# A Helical Minibinder on a MarR Regulator, Mutation by Mutation

The target is the regulatory protein MarR from Thermodesulfobacteriota, possibly one domain of it; MarR-family proteins are typically DNA-binding regulators of transcription. Both the structures and the judgments of binding here are computed, not measured in a laboratory.

Target sequence: MQTKDVIRFEQDSPIRRISRLSRLNMNSLAGPISAIGIARGTFPFVMEVLCREGVIQEDLSRLLSIDRAATARALKRLERDGLIERREDPADRRGKHVFPTDRTRDLCGDILGILTQQKEALFNGFDEGERALFLRMLDRVIDNMGAPTSP

Starting minibinder: GRSDFMYMVELIDLMLAAARIVSKFNPELGKELSEIAKRGMKGGPKNVEEYFKEVIEELKKHADNPRVREIIEELEREFEKAKKKYEASR

Structure prediction before any mutation:
Amino acid sequence: MQTKDVIRFEQDSPIRRISRLSRLNMNSLAGPISAIGIARGTFPFVMEVLCREGVIQEDLSRLLSIDRAATARALKRLERDGLIERREDPADRRGKHVFPTDRTRDLCGDILGILTQQKEALFNGFDEGERALFLRMLDRVIDNMGAPTSP
Amino acid sequence: GRSDFMYMVELIDLMLAAARIVSKFNPELGKELSEIAKRGMKGGPKNVEEYFKEVIEELKKHADNPRVREIIEELEREFEKAKKKYEASR
């Protein structure tokens, strides 16, 4: 690693690079996801509900780092669109459990196809070693940010 | 625990990774594996295991190649991990 490469790649802050990638990724998914009937901005909730059927609504806000009011609005929209159901927990009156509907389950193949095309675009021009290295480095960064916090 | 959807995602991703690796030395086989994975996506979570096993069986037809045998071994190892997590959540 040459000194000029170390200095050069710090010019456009790593934090700014991560933010830009996140925005570009979500923007490129917006059209295809909307075309299969999932309202703009609600896709992260659909994904989380598919991954964790029966998740408590409060936990969705925490898991996605999205405030409680925005979470409630997204879930109301998804419920109105027939993509989720919310059920009361008799043992915990403060928590509603969120489930995908059959309509959402029927979209699984389409969702996965869209995500697969996005991954192909993301790694366009990468060989398999570069792809694996990038993913390994990304996991290291994620682990640094997800390390146990002080109380 | 793993939902039906996450199990489907894991198995499809394994099939597609195998297809990409194989395509470097046997493009026609790589294309065949990709087509199986696409059918697996359309088949949904209930049927994904059948398509994963189909990928393994197709690879076994080329097991005279040491690289193919290595891919089969890695796929089978990752499949057992994914299946154990999925079954533990049911």

The 90-residue binder lays its first helix along target helices. Near its start, binder Phe5 packs among target Met47, Leu50, Cys51 and Cys108, beside Met6 on Cys51. Ser3, in the loop before the helix, hydrogen-bonds to the backbone of target Leu50 and packs on Cys51. Further along, binder Met8, Val9 and Ile12 cover target Leu112, with Met8 also on Cys108, and Leu16 packs on Thr116. Charged contacts follow: binder Asp13 forms a salt bridge with target Lys119, and Arg20 forms one with Glu128 while lying close to the like-charged Arg131. From the second helix, Met41 adds packing on Leu112 and Thr116.

## 1. p.Met41Ile

The first mutation replaces Met41, on the binder's second helix, where it packs on target Leu112 and Thr116. The mutant scores level with the template, which stays as it is. Ile41 keeps both contacts and adds target Gly109. Elsewhere, binder Pro45 gains contact with Cys108 while Met8 loses it. One hydrophobic side chain replaces another of similar bulk, which probably explains the small effect.

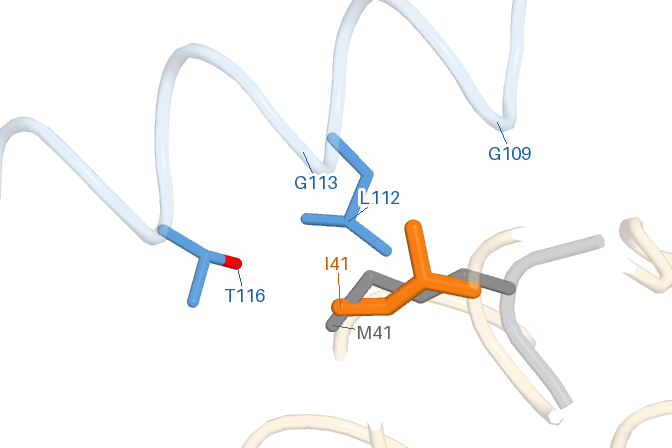
Close-up of p.Met41Ile, with the old side chain gray, the new one orange and target residues Gly109, Leu112, Gly113 and Thr116 blue. In every panel, a dashed line is a polar contact in that particular model; the description keeps to bonds found in a majority of the models.

## 2. p.Met8Phe + p.Glu74Asp

Met8, on the first helix, packs on target Cys108 and Leu112. Glu74, on the fourth helix, has no steady target contact. With both mutations, predicted affinity increases, and the pair becomes part of the template. Phe8 holds both of Met8's contacts and adds Gly109, while Pro45 now packs on Cys108. Asp74 still touches nothing steadily. The larger aromatic side chain may cover this hydrophobic patch better, though the two mutations are not separated.

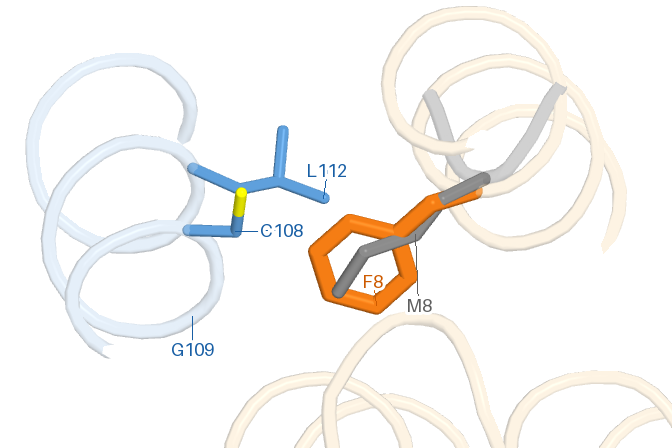
Close-up of p.Met8Phe beside target residues Cys108, Gly109 and Leu112.

## 3. p.Val9Leu + p.Arg20Lys

Val9 packs on target Leu112. Arg20, farther down the same helix, packs on Glu128 and Arg131 and forms a salt bridge with Glu128. This double mutant scores far below the template, so neither mutation is kept. Leu9 still packs on Leu112, and Lys20 keeps the salt bridge but loses the packing. Binder Asp13 also loses its salt bridge with target Lys119, while Asp4 gains one with Arg105 and a backbone hydrogen bond to Glu53, whose like charge is close by. Lysine preserves the charge at position 20 but not arginine's broader head group, a possible part of the loss.

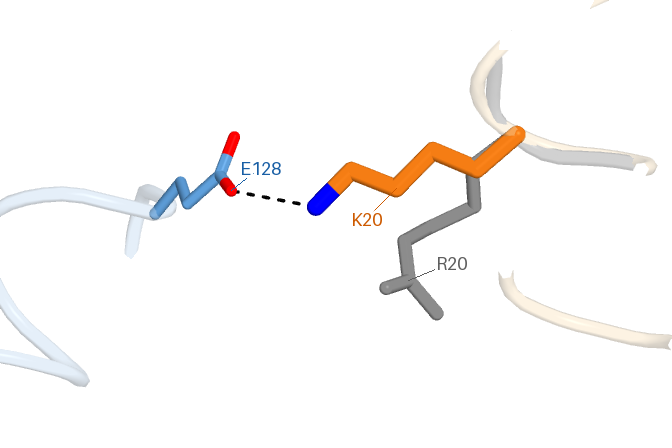
Close-up of p.Arg20Lys near target residue Glu128, with the old binder laid onto the new pose.

## 4. p.Asp13Ile

Asp13 sits midway along the first helix, where its negative charge pairs with target Lys119. Replacing it is expected to hurt binding badly: the mutant falls far below the template, which is unchanged. Ile13 makes no steady target contact. Phe5 loses Cys51 and Arg20 loses Arg131, while Asp4 gains a salt bridge with Arg105 and a backbone hydrogen bond to the nearby, like-charged Glu53. The likely reason is simple: isoleucine carries no charge to pair with the lysine.

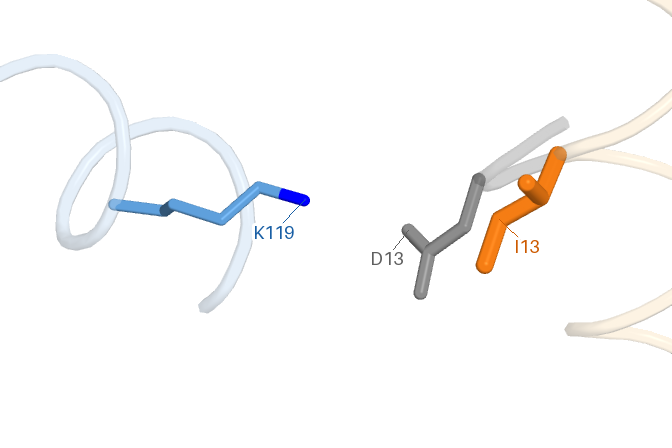
Close-up of p.Asp13Ile beside target residue Lys119.

## 5. p.Met6Leu + p.Phe8Tyr

Met6 packs on target Cys51, and Phe8 on Cys108, Gly109 and Leu112. Together the two mutations leave predicted affinity about the same, and the template keeps Met6 and Phe8. Leu6 still packs on Cys51. Tyr8 retains Cys108 and Leu112 but gives up Gly109, while Ser3 gains a hydrogen bond to the backbone of Cys51. Both replacements resemble the originals, one hydrophobic and the other aromatic, which may be why little changes.

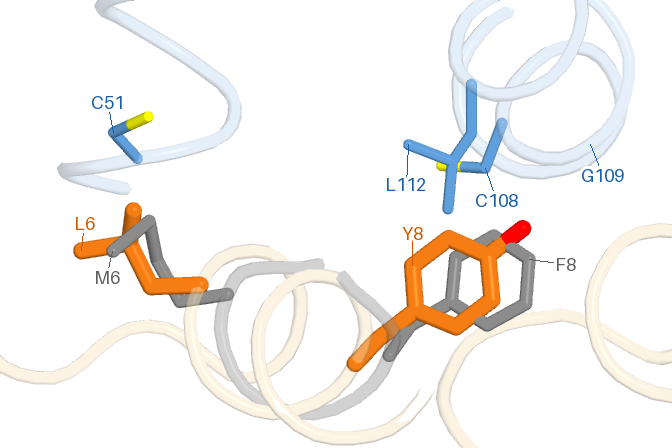
Close-up of p.Met6Leu and p.Phe8Tyr with target residues Cys51, Cys108, Gly109 and Leu112.

## 6. p.Phe5Pro + p.Met6Ile

These neighbors open the first helix. Phe5 reaches target Met47, Leu50, Cys51 and Cys108, and Met6 packs on Cys51. Predicted affinity decreases sharply in the double mutant, and the template stands. The model no longer places the binder reliably, so no new contacts can be read for Pro5 or Ile6. Losing the large aromatic side chain at position 5 is a plausible cause, but this pair alone cannot assign the blame.

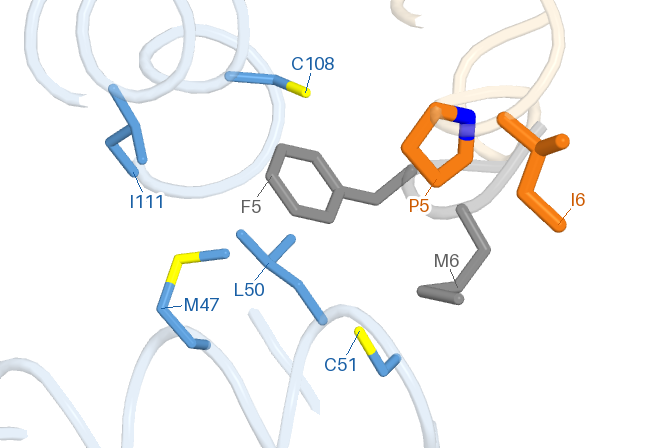
Close-up of p.Phe5Pro and p.Met6Ile with target residues Met47, Leu50, Cys51, Cys108 and Ile111.

## 7. p.Arg20Asp + p.Pro45Val

Here the charge of Arg20, the partner of target Glu128, is reversed, and Pro45, which packs on Cys108 from the third helix, becomes valine. The mutant scores below the template, and neither mutation is carried forward. Asp20 has no steady target contact, whereas Val45 keeps Cys108 and adds Arg105. Binder Arg2 and Asp4 gain backbone hydrogen bonds to Glu53, with Asp4 also close to its like charge, but Asp13 loses Lys119. A negative side chain cannot form the old salt bridge with Glu128, so Asp20 is the likelier source of harm.

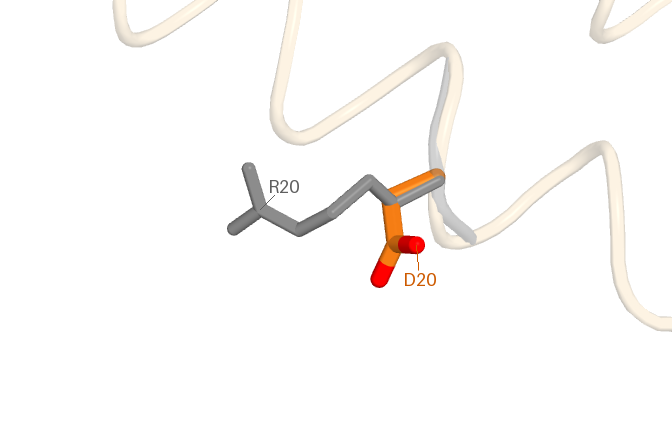
Close-up of p.Arg20Asp, with the old binder laid onto the new pose and no target residue close enough to be drawn.

## 8. p.Phe8Val + p.Met41Leu

Both mutations fall around target Leu112: Phe8 packs there and on Cys108 and Gly109, while Met41 covers Leu112 and Thr116. The predicted affinity of this mutant is far lower, and the template is retained. Val8 has only slight contact with Leu112, and Leu41 keeps Leu112 but not Thr116. Ile12 loses Leu112 and Pro45 loses Cys108. New contacts from Phe5 to Leu112, Ile21 to Glu128 and Lys38 to Glu120, the last a salt bridge, do not offset the drop. Valine is probably too small to replace phenylalanine's coverage, but leucine's share remains unknown.

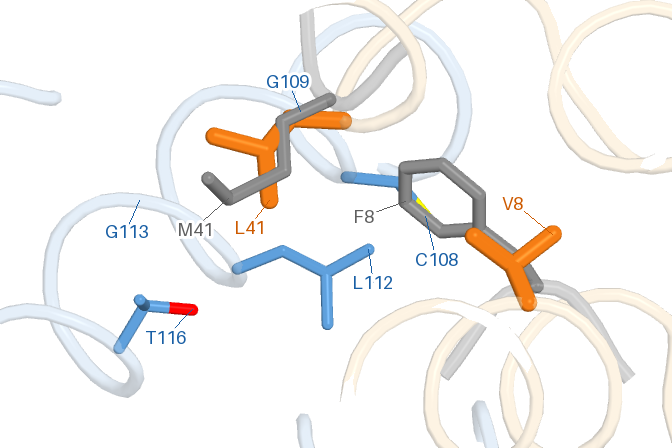
Close-up of p.Phe8Val and p.Met41Leu with target residues Cys108, Gly109, Leu112, Gly113 and Thr116.

## 9. p.Ser3Ile + p.Arg20Leu

Ser3 hydrogen-bonds to the backbone of target Leu50 and packs on Cys51; Arg20 engages Glu128 and Arg131. Changing both is expected to hurt considerably, with the mutant far below the template, which does not change. Ile3 grazes Cys51 and Leu20 has no steady contact, while Phe5 also loses Cys51. Two polar interactions disappear, and neither hydrophobic side chain can replace them, a reasonable explanation for the pair but not for either mutation alone.

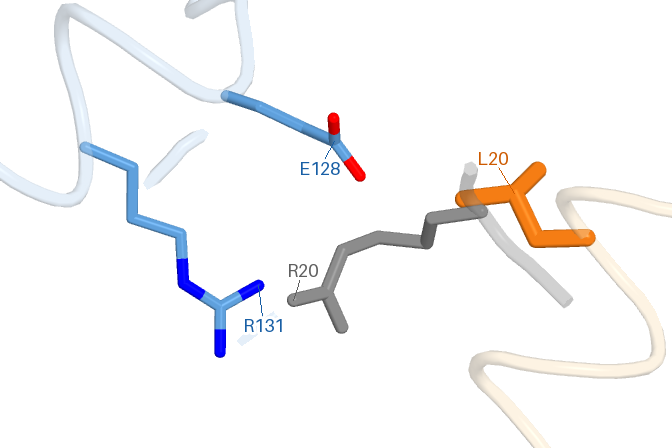
Close-up of p.Arg20Leu with target residues Glu128 and Arg131.

## 10. p.Phe5Leu

This single mutation trims Phe5, which packs on target Met47, Leu50, Cys51 and Cys108, to a smaller hydrophobic residue. The mutant scores far below the template, so Phe5 remains. No dependable placement of the binder emerges, and new contacts cannot be described. Since leucine is also hydrophobic, the result suggests that greasiness alone is not enough here and that the size or aromatic character of phenylalanine matters.

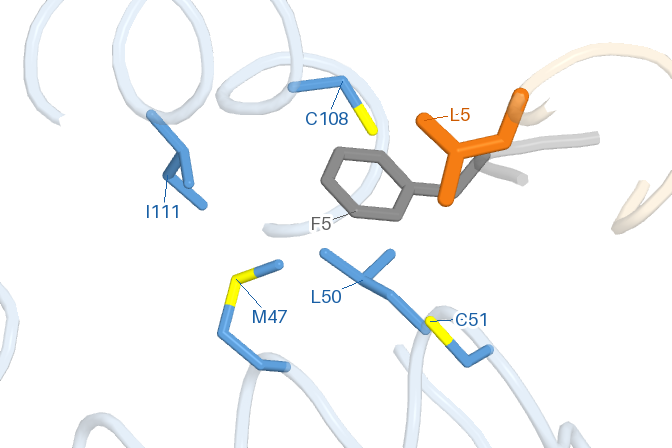
Close-up of p.Phe5Leu with target residues Met47, Leu50, Cys51, Cys108 and Ile111.

## 11. p.Phe8His + p.Arg20Asp

Phe8 covers target Cys108, Gly109 and Leu112, and Arg20 pairs with Glu128. With histidine and aspartate in their places, predicted affinity is much lower, and the template is left alone. His8 retains only Leu112, and Asp20 makes no steady contact. Asp4 gains a salt bridge with Arg105 and a backbone hydrogen bond to Glu53, again with like charges close. Histidine's greater polarity and aspartate's reversed charge both seem ill suited to their surroundings, but their effects are mixed.

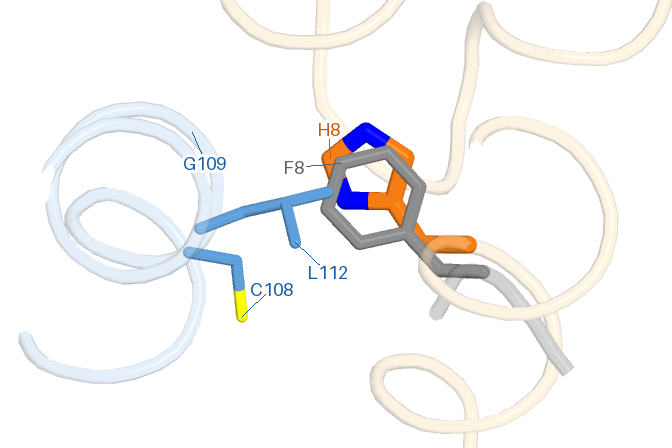
Close-up of p.Phe8His with target residues Cys108, Gly109 and Leu112.

## 12. p.Met41Ile

The mutation of the first trial returns, now on a template carrying Phe8 and Asp74. Met41 again packs on target Leu112 and Thr116. This time the mutant scores above the template, and Ile41 is carried forward. It keeps both contacts and adds Gly109, just as before, while Phe5 gains Ile111. Because Ile41 makes the same contacts in both trials, the different outcome probably depends on the background, though the contacts do not show exactly how.

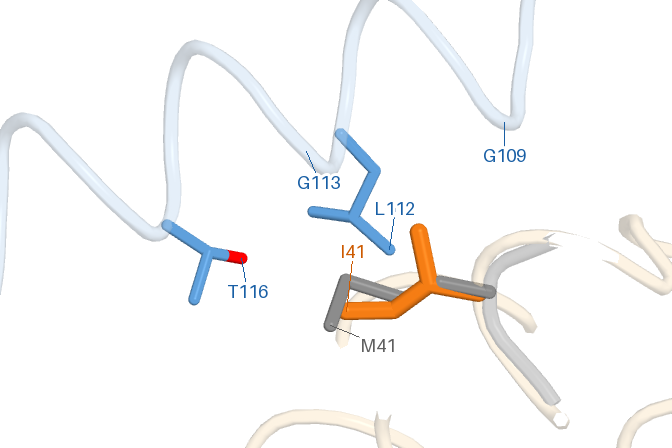
Close-up of p.Met41Ile with target residues Gly109, Leu112, Gly113 and Thr116.

## 13. p.Phe79Tyr

Phe79 lies on the fourth helix and has no steady contact with the target. Its mutation to tyrosine makes no real difference to predicted affinity, and the template keeps Phe79. Tyr79 does not touch the target steadily either. A similar aromatic residue away from the interface would be expected to have little effect.

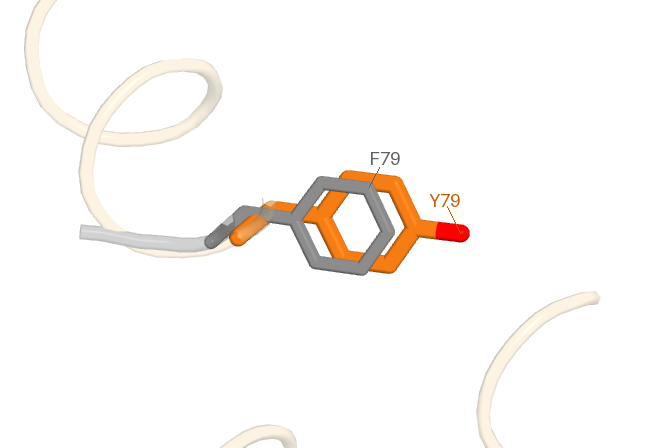
Close-up of p.Phe79Tyr, with no target residue close enough to be drawn.

## 14. p.Arg20Lys

Here lysine is tried alone at position 20, where Arg20 packs on target Glu128 and Arg131 and forms a salt bridge with Glu128. Predicted affinity decreases, and arginine stays. Lys20 keeps the salt bridge but not the packing. Asp13 loses Lys119 and Ile41 loses Gly109, while Asp4 gains a salt bridge with Arg105 and a backbone hydrogen bond to Glu53. Positive charge alone therefore seems insufficient; arginine's larger head group probably contributes as well.

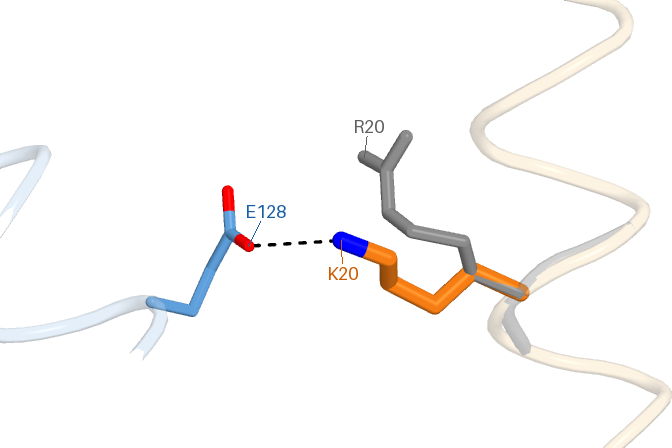
Close-up of p.Arg20Lys near target residue Glu128, with the old binder laid onto the new pose.

## 15. p.Asp4Asn + p.Pro45Val

Asp4 lies near target Glu53, a pairing of like charges, and Pro45 packs on Cys108. The double mutant scores below the template, which keeps both original residues. Asn4 has no steady contact, and Val45 still packs on Cys108. Removing a negative charge near Glu53 might be expected to help, so the contacts do not explain this result, nor do they show which mutation is responsible.

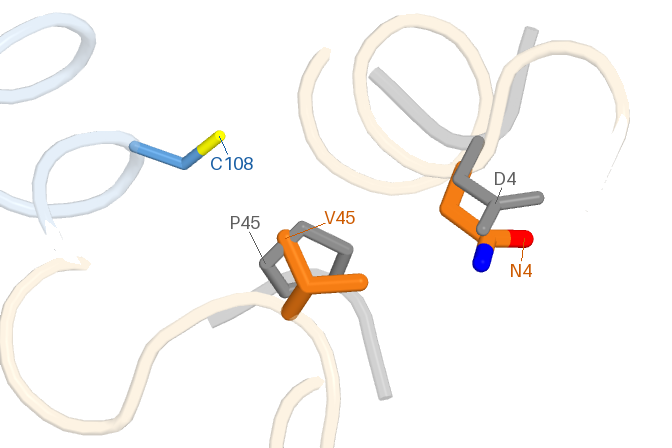
Close-up of p.Asp4Asn and p.Pro45Val with target residue Cys108.

## 16. p.Arg2Asn + p.Ala17Lys

Arg2, in the leading loop, only brushes target Glu53, and Ala17, on the first helix, has no steady contact. With both replaced, predicted affinity increases greatly, and Asn2 and Lys17 join the template. Asn2 makes no steady contact, while Lys17 comes into slight contact with Glu128. A positive charge near that acidic residue may help, but so faint a contact hardly accounts for so large a gain, and the two mutations are not separated.

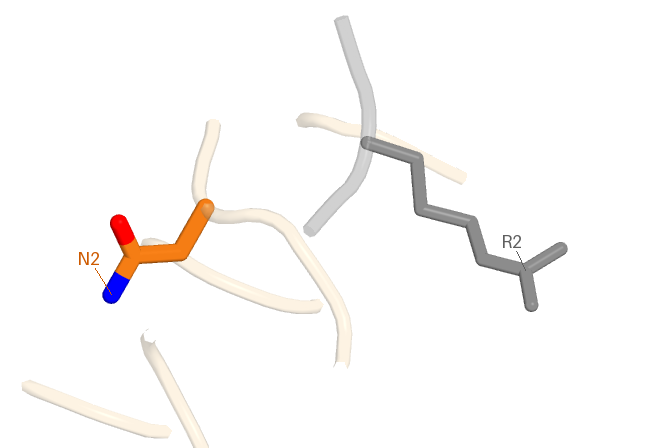
Close-up of p.Arg2Asn, with the old binder laid onto the new pose and no target residue close enough to be drawn.

## 17. p.Asp4Asn + p.Arg20Lys

Asp4 sits near the like-charged target Glu53, and Arg20 packs on Glu128 and Arg131 with its salt bridge to Glu128. This combination is expected to hurt badly; it scores far below the template, which keeps both residues. Asn4 makes slight contact with Glu53, and Lys20 retains only the salt bridge. Ser3 loses its hydrogen bond to the backbone of Leu50, Phe5 loses Cys51, and Asp13 loses Lys119. The reduced packing at position 20 probably contributes, while the part played by Asn4 is unclear.

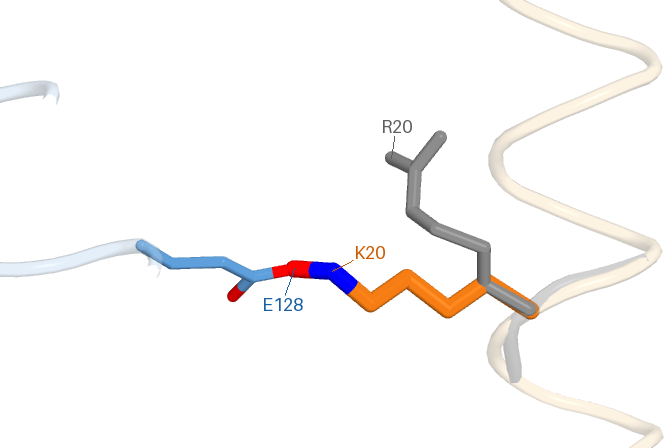
Close-up of p.Arg20Lys near target residue Glu128, with the old binder laid onto the new pose.

## 18. p.Phe8Trp + p.Arg20Asp

Phe8 packs on target Cys108, Gly109 and Leu112, and Arg20 again holds Glu128 and Arg131. The mutant's predicted affinity is far lower than the template's, and neither mutation is adopted. Trp8 keeps all three of Phe8's contacts, but Asp20 has no steady contact, and Asp4 is no longer close to Glu53. The lost charge pairing at position 20 is the more visible defect, although a cost from the bulkier tryptophan cannot be excluded.

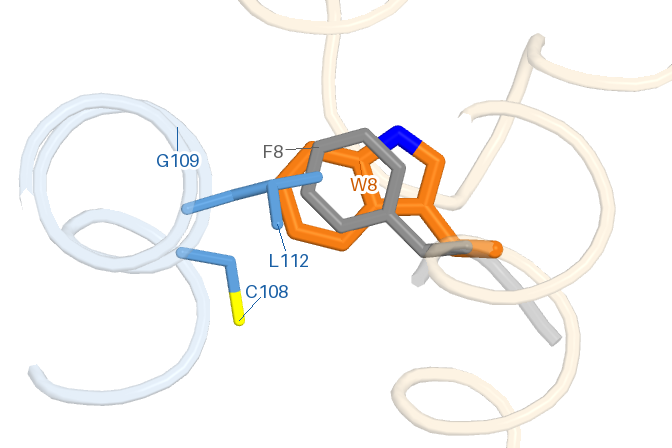
Close-up of p.Phe8Trp with target residues Cys108, Gly109 and Leu112.

## The resulting design

The best design overall is the mutant from trial 16. It carries p.Arg2Asn + p.Met8Phe + p.Ala17Lys + p.Met41Ile + p.Glu74Asp, and its predicted affinity is far higher than that of the starting design.

Final minibinder: GNSDFMYFVELIDLMLKAARIVSKFNPELGKELSEIAKRGIKGGPKNVEEYFKEVIEELKKHADNPRVREIIEDLEREFEKAKKKYEASR

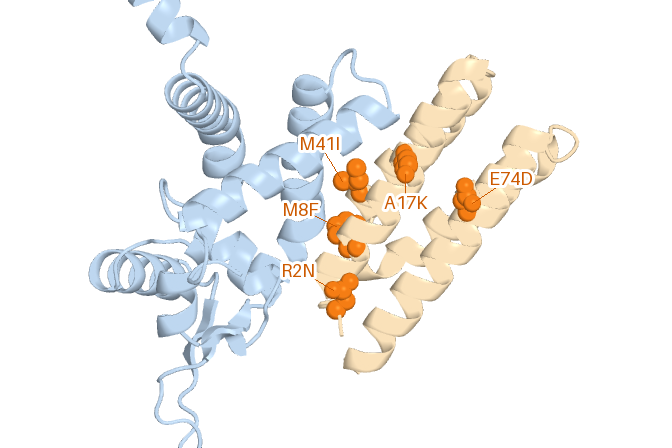
The whole final complex, with the target pale blue, the binder pale orange and the side chains that differ from the start shown as orange spheres.

## What this target wants from a binder

The predictions favor a first helix that is hydrophobic at its start and charged farther along. Position 5 calls for phenylalanine, set among target Met47, Leu50, Cys51, Cys108 and Ile111: leucine alone costs a great deal, and proline fares badly in a pair. Position 8, over Cys108, Gly109 and Leu112, favors an aromatic residue. Phenylalanine arrives with a gain and tyrosine is tolerated, while valine and histidine appear only in losing pairs, as does tryptophan despite keeping the contacts. At position 41, isoleucine is favored once Phe8 is present.

The charged positions are just as demanding. Position 13 needs a negative side chain for Lys119. Position 20 favors arginine, which both pairs with Glu128 and packs around it; lysine alone is worse, and aspartate and leucine occur only in losing pairs. A positive residue at position 17 may add to this acidic spot, but its gain is shared with Asn2.

Other lessons are weaker. Ser3, Asp4 and Pro45 are best left alone for now, since their replacements appear only in losing pairs that do not isolate them. The predictions advise against shrinking Phe5, removing the charge of Asp13, or treating lysine as equivalent to arginine at position 20.